# Mutating a nanobody against a cupin domain

The target is a cupin domain from Actinomycetota: MTEILDLSRTYLHLNESGAEQLPVDDQFWERVISGALPLPGWLVAVFEFPEADDGEQGDSEMHPLGDEVHLCLSGAMSAVLEYDTGTKVIDFAAGEACQVPRGTWHRLVARQPSRIVSFTFGTGTEHRAAG

The starting nanobody, numbered sequentially along its chain: QVQLVESGGGLAQAGGSLRLSCAASGRTNSAVVFAWFRQPPGKEREFVAAGSWEGGSTYYADSVKGRFTISRDNAKNTVYLQMNSLKPEDTAVYYCAALRVPRYSIFGYTIYWGQGTQVTVSS

In silico complex, binder last:
Amino acid sequence: MTEILDLSRTYLHLNESGAEQLPVDDQFWERVISGALPLPGWLVAVFEFPEADDGEQGDSEMHPLGDEVHLCLSGAMSAVLEYDTGTKVIDFAAGEACQVPRGTWHRLVARQPSRIVSFTFGTGTEHRAAG
Amino acid sequence: QVQLVESGGGLAQAGGSLRLSCAASGRTNSAVVFAWFRQPPGKEREFVAAGSWEGGSTYYADSVKGRFTISRDNAKNTVYLQMNSLKPEDTAVYYCAALRVPRYSIFGYTIYWGQGTQVTVSS
Repeated sequence: MTEILDLSRTYLHLNESGAEQLPVDDQFWERVISGALPLPGWLVAVFEFPEADDGEQGDSEMHPLGDEVHLCLSGAMSAVLEYDTGTKVIDFAAGEACQVPRGTWHRLVARQPSRIVSFTFGTGTEHRAAG
Repeated sequence: QVQLVESGGGLAQAGGSLRLSCAASGRTNSAVVFAWFRQPPGKEREFVAAGSWEGGSTYYADSVKGRFTISRDNAKNTVYLQMNSLKPEDTAVYYCAALRVPRYSIFGYTIYWGQGTQVTVSS
């Protein structure tokens, strides 16, 4: 059945030949923590940053088994890449995408109100506190 | 970032009740869900109950539905598990957990765990 989707409210799991809808309902995160809803490999979601975001709220993350791509739909974004030798900041704006290779510790920063589409292969993802 | 400390465990008789508490501190405003898990002797840790940090939604394992109630006291930053109609199979170490989700990643969630509290139910 063909539908219009709001990807900020329904994520997509991509398999070899199709896409499965994952509605983000009132119990979504309860199902995640319980194990009733595993988050499979490739997921596509829209995230909104209603105002500039200095990045202090979140953990850094690293995807060991696959890459991640963030496409900026509107606004201005930065990816903060964390290496043993220091950090690198990559700016990207509407129409541009940032590809984060597997194994790279990173976090996202919004420099102004922004919307992104994220394509993440998240199996095995690790987290650590942002500095 | 979030510290969780359980209390209220102990010995109960079958058919009895216990109330577990979990004191949360640190950056609790970033938590989305709070939960209870348990680890029975010689078994893997298993899910018991979860609830929204800010909302009213709850979610229970089938084995405890109708007997256990998860709740939160916003003023005390404390999560509770009311355990009624206890059975010997409820014997386990009970763990409080909190799930934190960043604004931009569905894989960036973090689960914080407490140290556990022992519950023993005798027949």

All structures and effects on binding described here are computed predictions, not laboratory measurements.

1. Ala35Gly + Tyr59Asn + Leu99Phe + Tyr104Asn is inferior to the starting design by the score. The binder's Gly35 loses the target's Ile33, and in CDR2, Asn59 only grazes the helix that Tyr59 covered. In CDR3, Phe99 keeps leucine's contacts, while Asn104 retains only the target's Phe49. Reduced packing is a plausible cause, though no single mutation can be blamed.

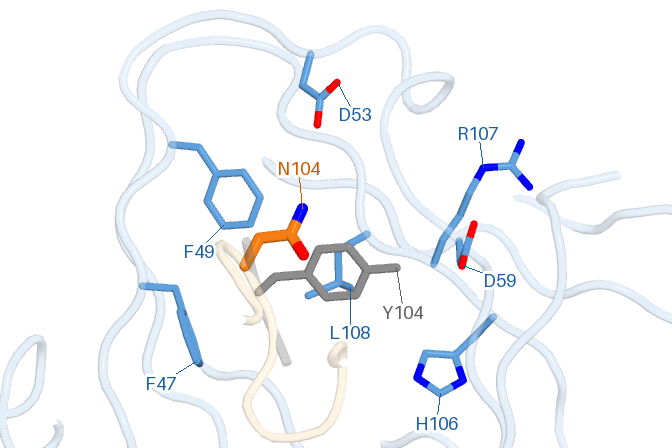
Tyr104Asn near the target's Phe49, Asp59 and Leu108, with the old side chain gray, the new one orange and target residues blue. In every panel, a dashed line is a polar contact in that particular model; only those that persist from model to model count as bonds in the text.

2. Gly108Ser leaves the score about level. This CDR3 position hydrogen-bonds to the target's Glu61 both before and after. The binder's Arg27 gains a salt bridge to the target's Asp59, but the binder's Ile106 and Phe107 shed some packing, so the changes may cancel.

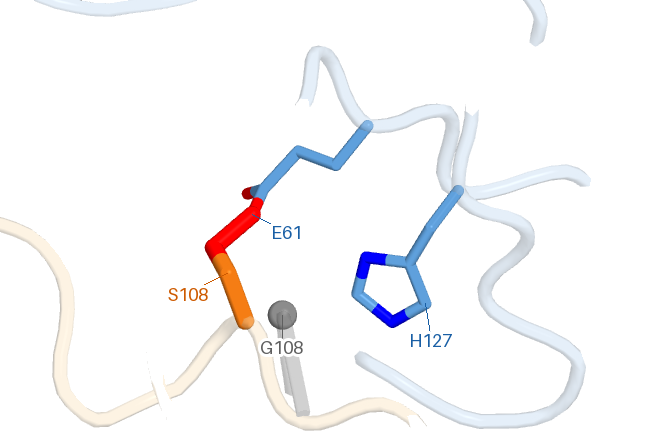
Gly108Ser beside the target's Glu61 and His127.

3. With Ser52Asn, the score is essentially unchanged. The hydrogen bond from this CDR2 residue to the target's Glu30 uses the binder's backbone, which asparagine supplies equally well. Elsewhere, a salt bridge to the target's Asp53 disappears without evident cost.

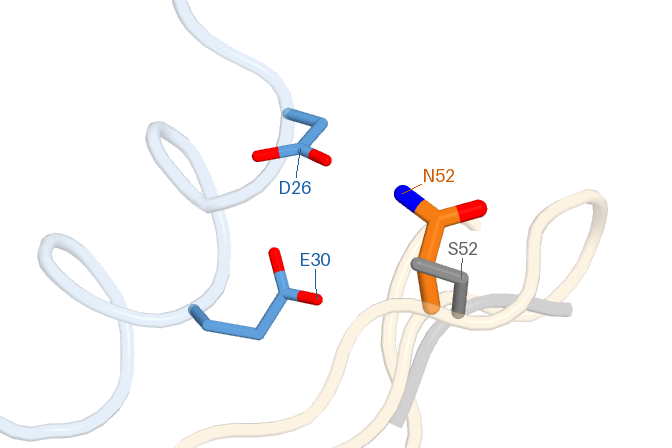
Ser52Asn with the target's Asp26 and Glu30.

4. Arg27Asn + Tyr104Asn + Phe107Val + Gly108Ala comes out roughly even. In CDR1, Asn27 trades packing on the target's Gln57 for a hydrogen bond to its Asp59. Asn104 makes only faint contact, Val107 reaches fewer residues than phenylalanine, and Ala108 exchanges a bond to the target's Glu61 for packing on Thr125. New contacts from the binder's Pro102 and Thr110 may offset the losses.

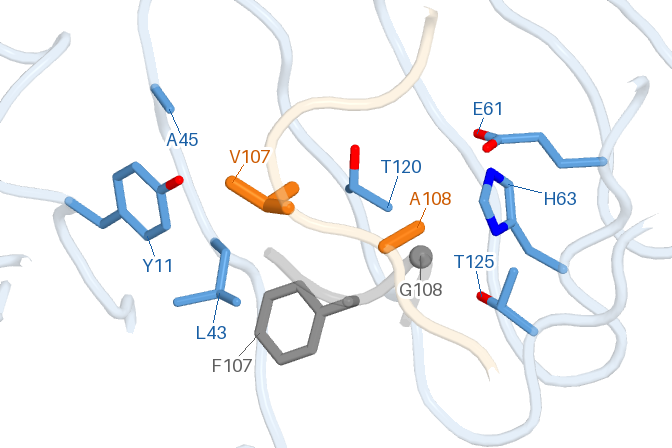
Phe107Val + Gly108Ala near the target's Tyr11, Leu43, Thr120 and Thr125, with the old binder laid onto the new pose.

5. Ser105Pro makes no real difference to the score. Lacking a hydroxyl, proline gives up serine's hydrogen bond to the target's Glu61 and rests against its Phe47 instead. The pose shifts, with contacts gained and lost elsewhere, and the starting sequence remains the working design.

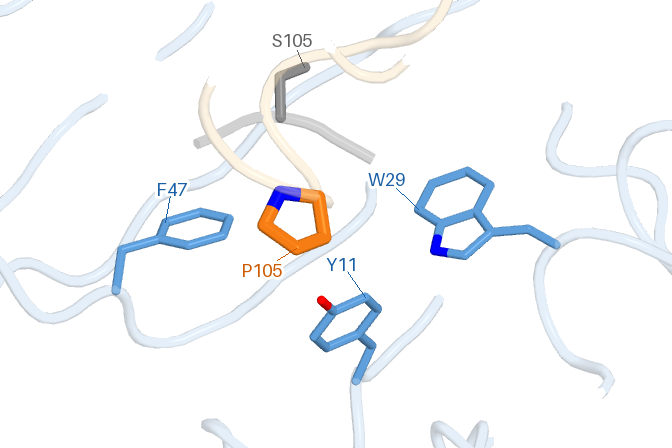
Ser105Pro near the target's Tyr11, Trp29 and Phe47, with the old binder laid onto the new pose.

6. Phe107Tyr is superior by the score and becomes the working design. The ring keeps its packing on the target's Leu39, Leu43, Thr120, Gly122 and Thr125, while new hydrogen bonds reach the backbone of Leu39, Pro40 and Gly41. Tyrosine probably suits this site because its hydroxyl satisfies a polar loop edge without sacrificing hydrophobic contact.

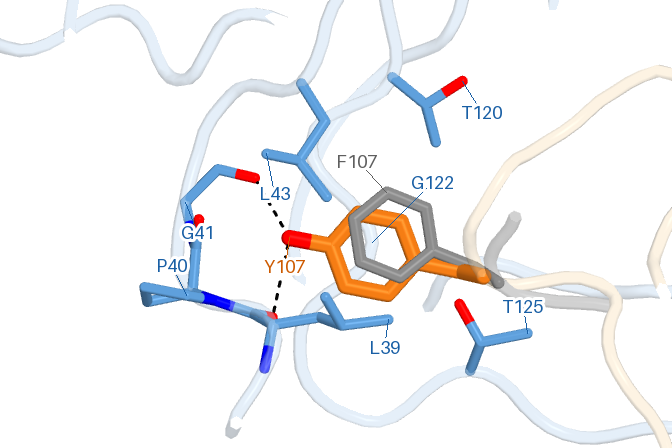
Phe107Tyr among the target's Leu39, Pro40, Gly41, Leu43 and Thr120.

7. Ser52Ala scores about the same as the working design. Serine now bonds to the target's Glu30 through both side chain and backbone, and alanine keeps only the backbone bond. Together with the asparagine variant, this suggests that the side chain matters little here.

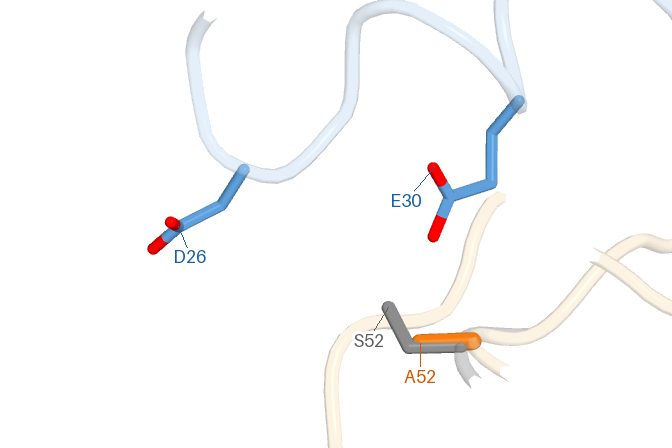
Ser52Ala beside the target's Asp26 and Glu30.

8. By the score, Arg103Tyr is far inferior. In CDR3, arginine forms a salt bridge with the target's Asp53, which tyrosine replaces with a hydrogen bond and packing on Phe49. Losing a positive charge against an acidic target may hurt, although the same bridge vanished harmlessly with Ser52Asn, so that contact alone is an incomplete explanation.

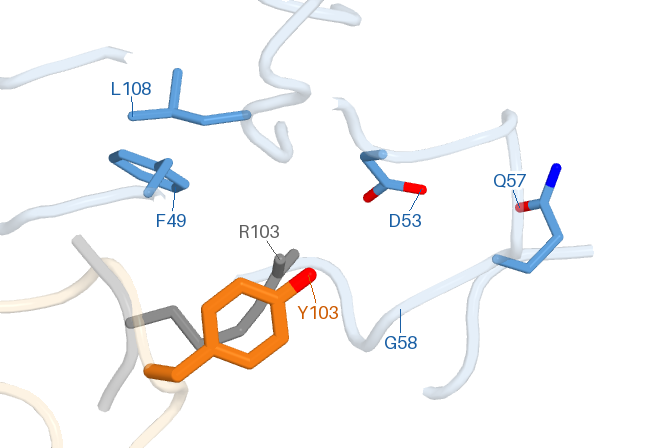
Arg103Tyr near the target's Phe49, Asp53 and Leu108.

9. The CDR3 variant Tyr104Ser + Gly108Met + Tyr109Arg + Ile111Leu proves markedly inferior. Ser104 makes fewer contacts than tyrosine, Met108 hardly engages the target, and Leu111 preserves packing on its Ile33. Arg109 loses the ring's packing on the target's Trp29, Val32 and Leu39, plus a backbone bond to His127. A charge seems ill suited to that hydrophobic patch, but its effect is not isolated.

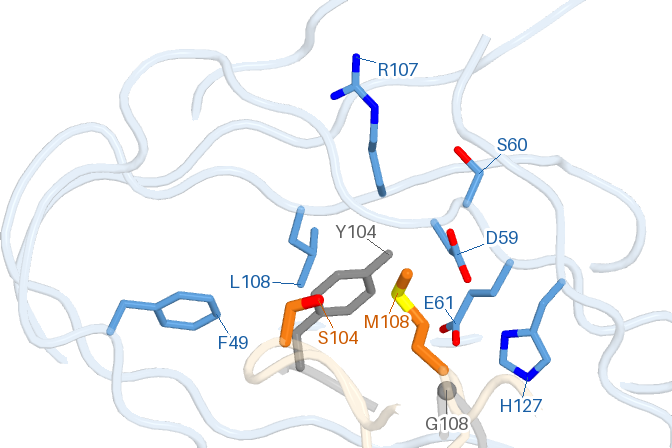
Tyr104Ser + Gly108Met near the target's Phe49, Glu61, Leu108 and His127.

10. Arg27Tyr + Ala50Ser + Arg100Lys + Tyr109His is inferior by a wide margin. Tyr27 finds no lasting partner, Ser50 only brushes the target's Glu30 and Ile33, and His109 no longer reaches its Leu39. The binder's Ser57 and Tyr59 also lose packing. Lys100 gains a salt bridge to the target's Asp59, apparently too little to compensate.

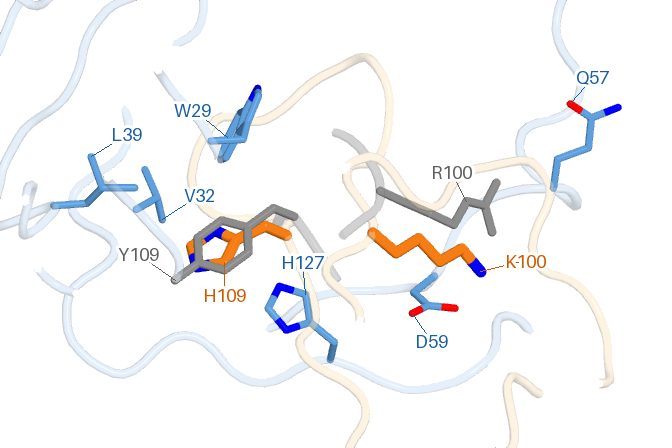
Tyr109His + Arg100Lys with the target's Trp29, Val32, Leu39 and Asp59.

11. Ala97Trp yields a greatly inferior score. Alanine, at the base of CDR3, lies just within reach of the target's Ile33. With tryptophan there is no reliable predicted pose, so its contacts cannot be read. The large ring may simply not fit.

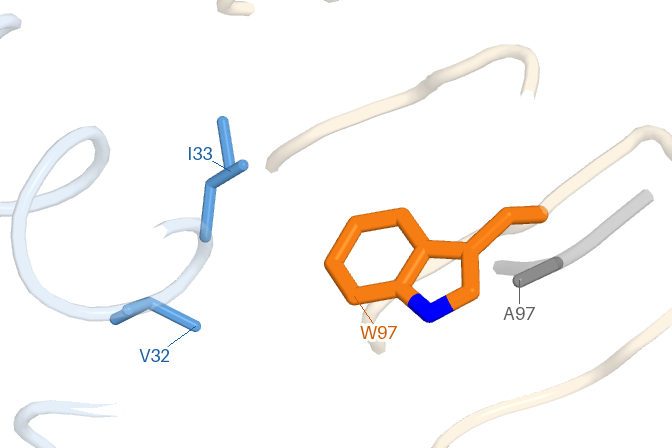
Ala97Trp near the target's Val32 and Ile33.

12. Ala50Asn is inferior by the score. This CDR2 residue keeps its packing on the target's Glu30 and adds a bond to that residue's backbone and contact with Ile33. However, the binder's Ser57 loses its hydrogen bonds to the target's Asp26 and Glu30. The larger side chain may gain its contacts at a neighbor's expense.

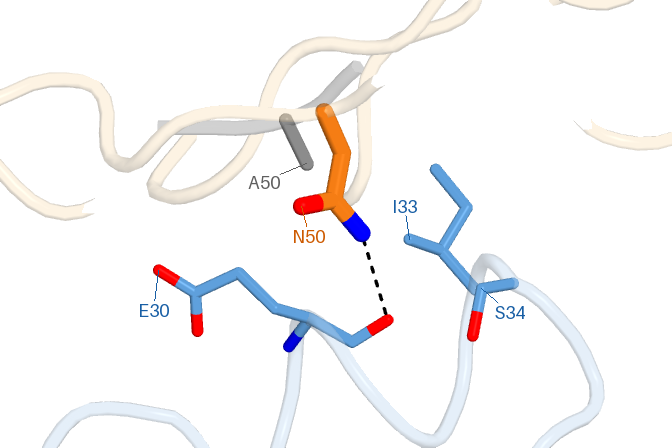
Ala50Asn against the target's Glu30, Ile33 and Ser34.

13. For Tyr104Gln, the score is inferior. Glutamine still packs on the target's Phe49 and Leu108, but loses its Arg107 and the hydrogen bonds to Glu61 and Ser118. Those losses may explain the result in this setting, without showing that a ring is essential.

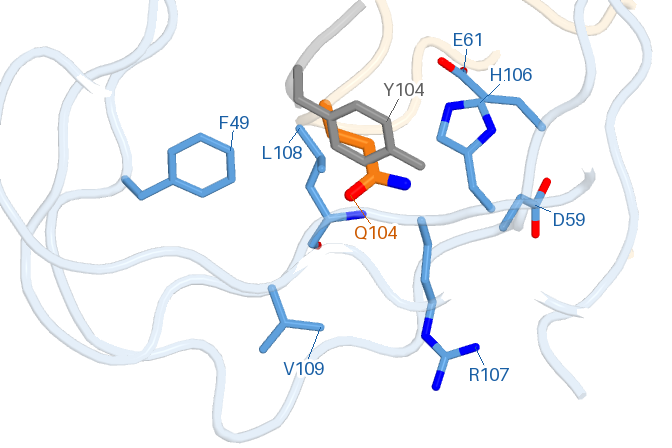
Tyr104Gln near the target's Phe49, Glu61, Arg107 and Leu108.

14. Ile106Pro earns a superior score and joins Phe107Tyr in the working design. Proline keeps the target's Tyr11 and Leu43, and exchanges Leu39 and Ala45 for Phe47. The contacts alone do not explain the gain, but proline restricts backbone motion and may hold CDR3 in a shape that fits these strands.

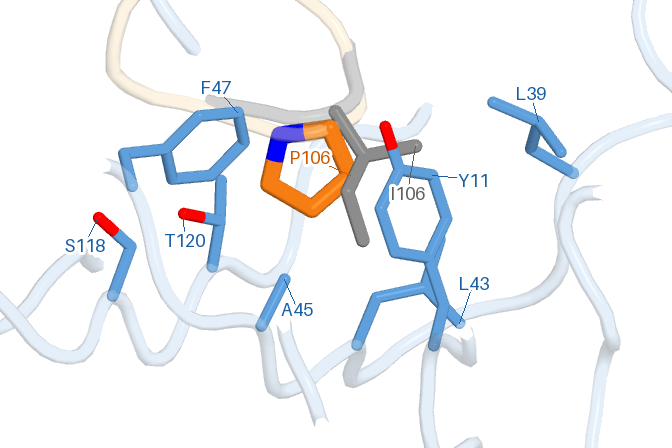
Ile106Pro among the target's Tyr11, Leu43, Ala45 and Phe47.

15. Gly56Asp + Val101Leu + Tyr104Ser + Thr110Glu is superior by the score, and all four mutations are kept. Asp56 in CDR2, like glycine, has no stable contact, and Leu101 stays on the target's Trp29. Ser104 touches less than tyrosine but retains the target's Leu108 and a backbone bond to Ser118. Glu110 packs on the target's His127 and Asp59, despite sharing the latter's charge. The binder's Ser105 and Pro106 gain packing, perhaps because the loop settles differently, but no mutation can be credited alone.

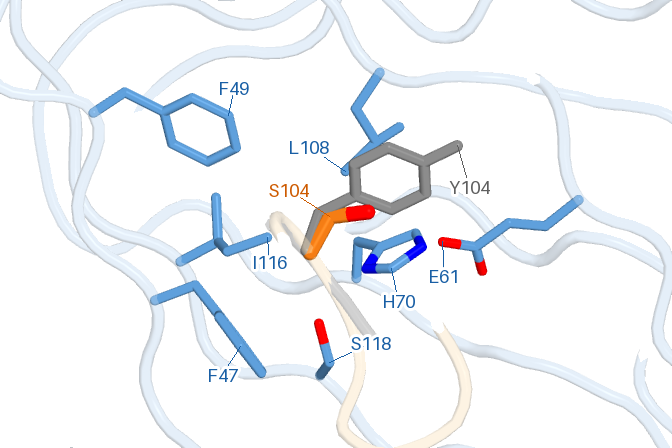
Tyr104Ser near the target's Phe47, Leu108 and Ser118.

This last variant is the best overall, far superior to the start by the score, with a confidently predicted interface. It carries Gly56Asp + Val101Leu + Tyr104Ser + Ile106Pro + Phe107Tyr + Thr110Glu: QVQLVESGGGLAQAGGSLRLSCAASGRTNSAVVFAWFRQPPGKEREFVAAGSWEGDSTYYADSVKGRFTISRDNAKNTVYLQMNSLKPEDTAVYYCAALRLPRSSPYGYEIYWGQGTQVTVSS

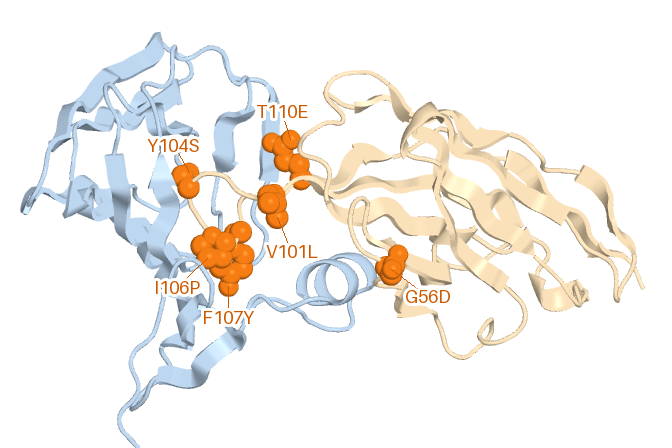
The final complex, with the target pale blue, the binder pale orange and side chains that differ from the start as orange spheres.

The predictions favor a binder that covers the target's helix around Trp29 and Ile33 with hydrophobic side chains, here Val33, Leu99, Leu101, Tyr109 and Ile111. On the same helix, the binder's Tyr59 supplies broad packing and Ser57 bonds to the target's Glu30. The clearest preferences lie in CDR3: proline at 106 against the target's hydrophobic strands, tyrosine at 107 to combine packing with bonds to the target's Leu39–Gly41 backbone, and arginine rather than tyrosine at 103, facing the target's Asp53.

Binder position 52 tolerates serine, alanine or asparagine, while 104 depends on context: glutamine alone fares worse than tyrosine, yet serine appears in the best design. The predictions argue against enlarging the binder's Ala50 or Ala97 and, less certainly, against replacing Tyr59 or Tyr109, which were changed only alongside other residues.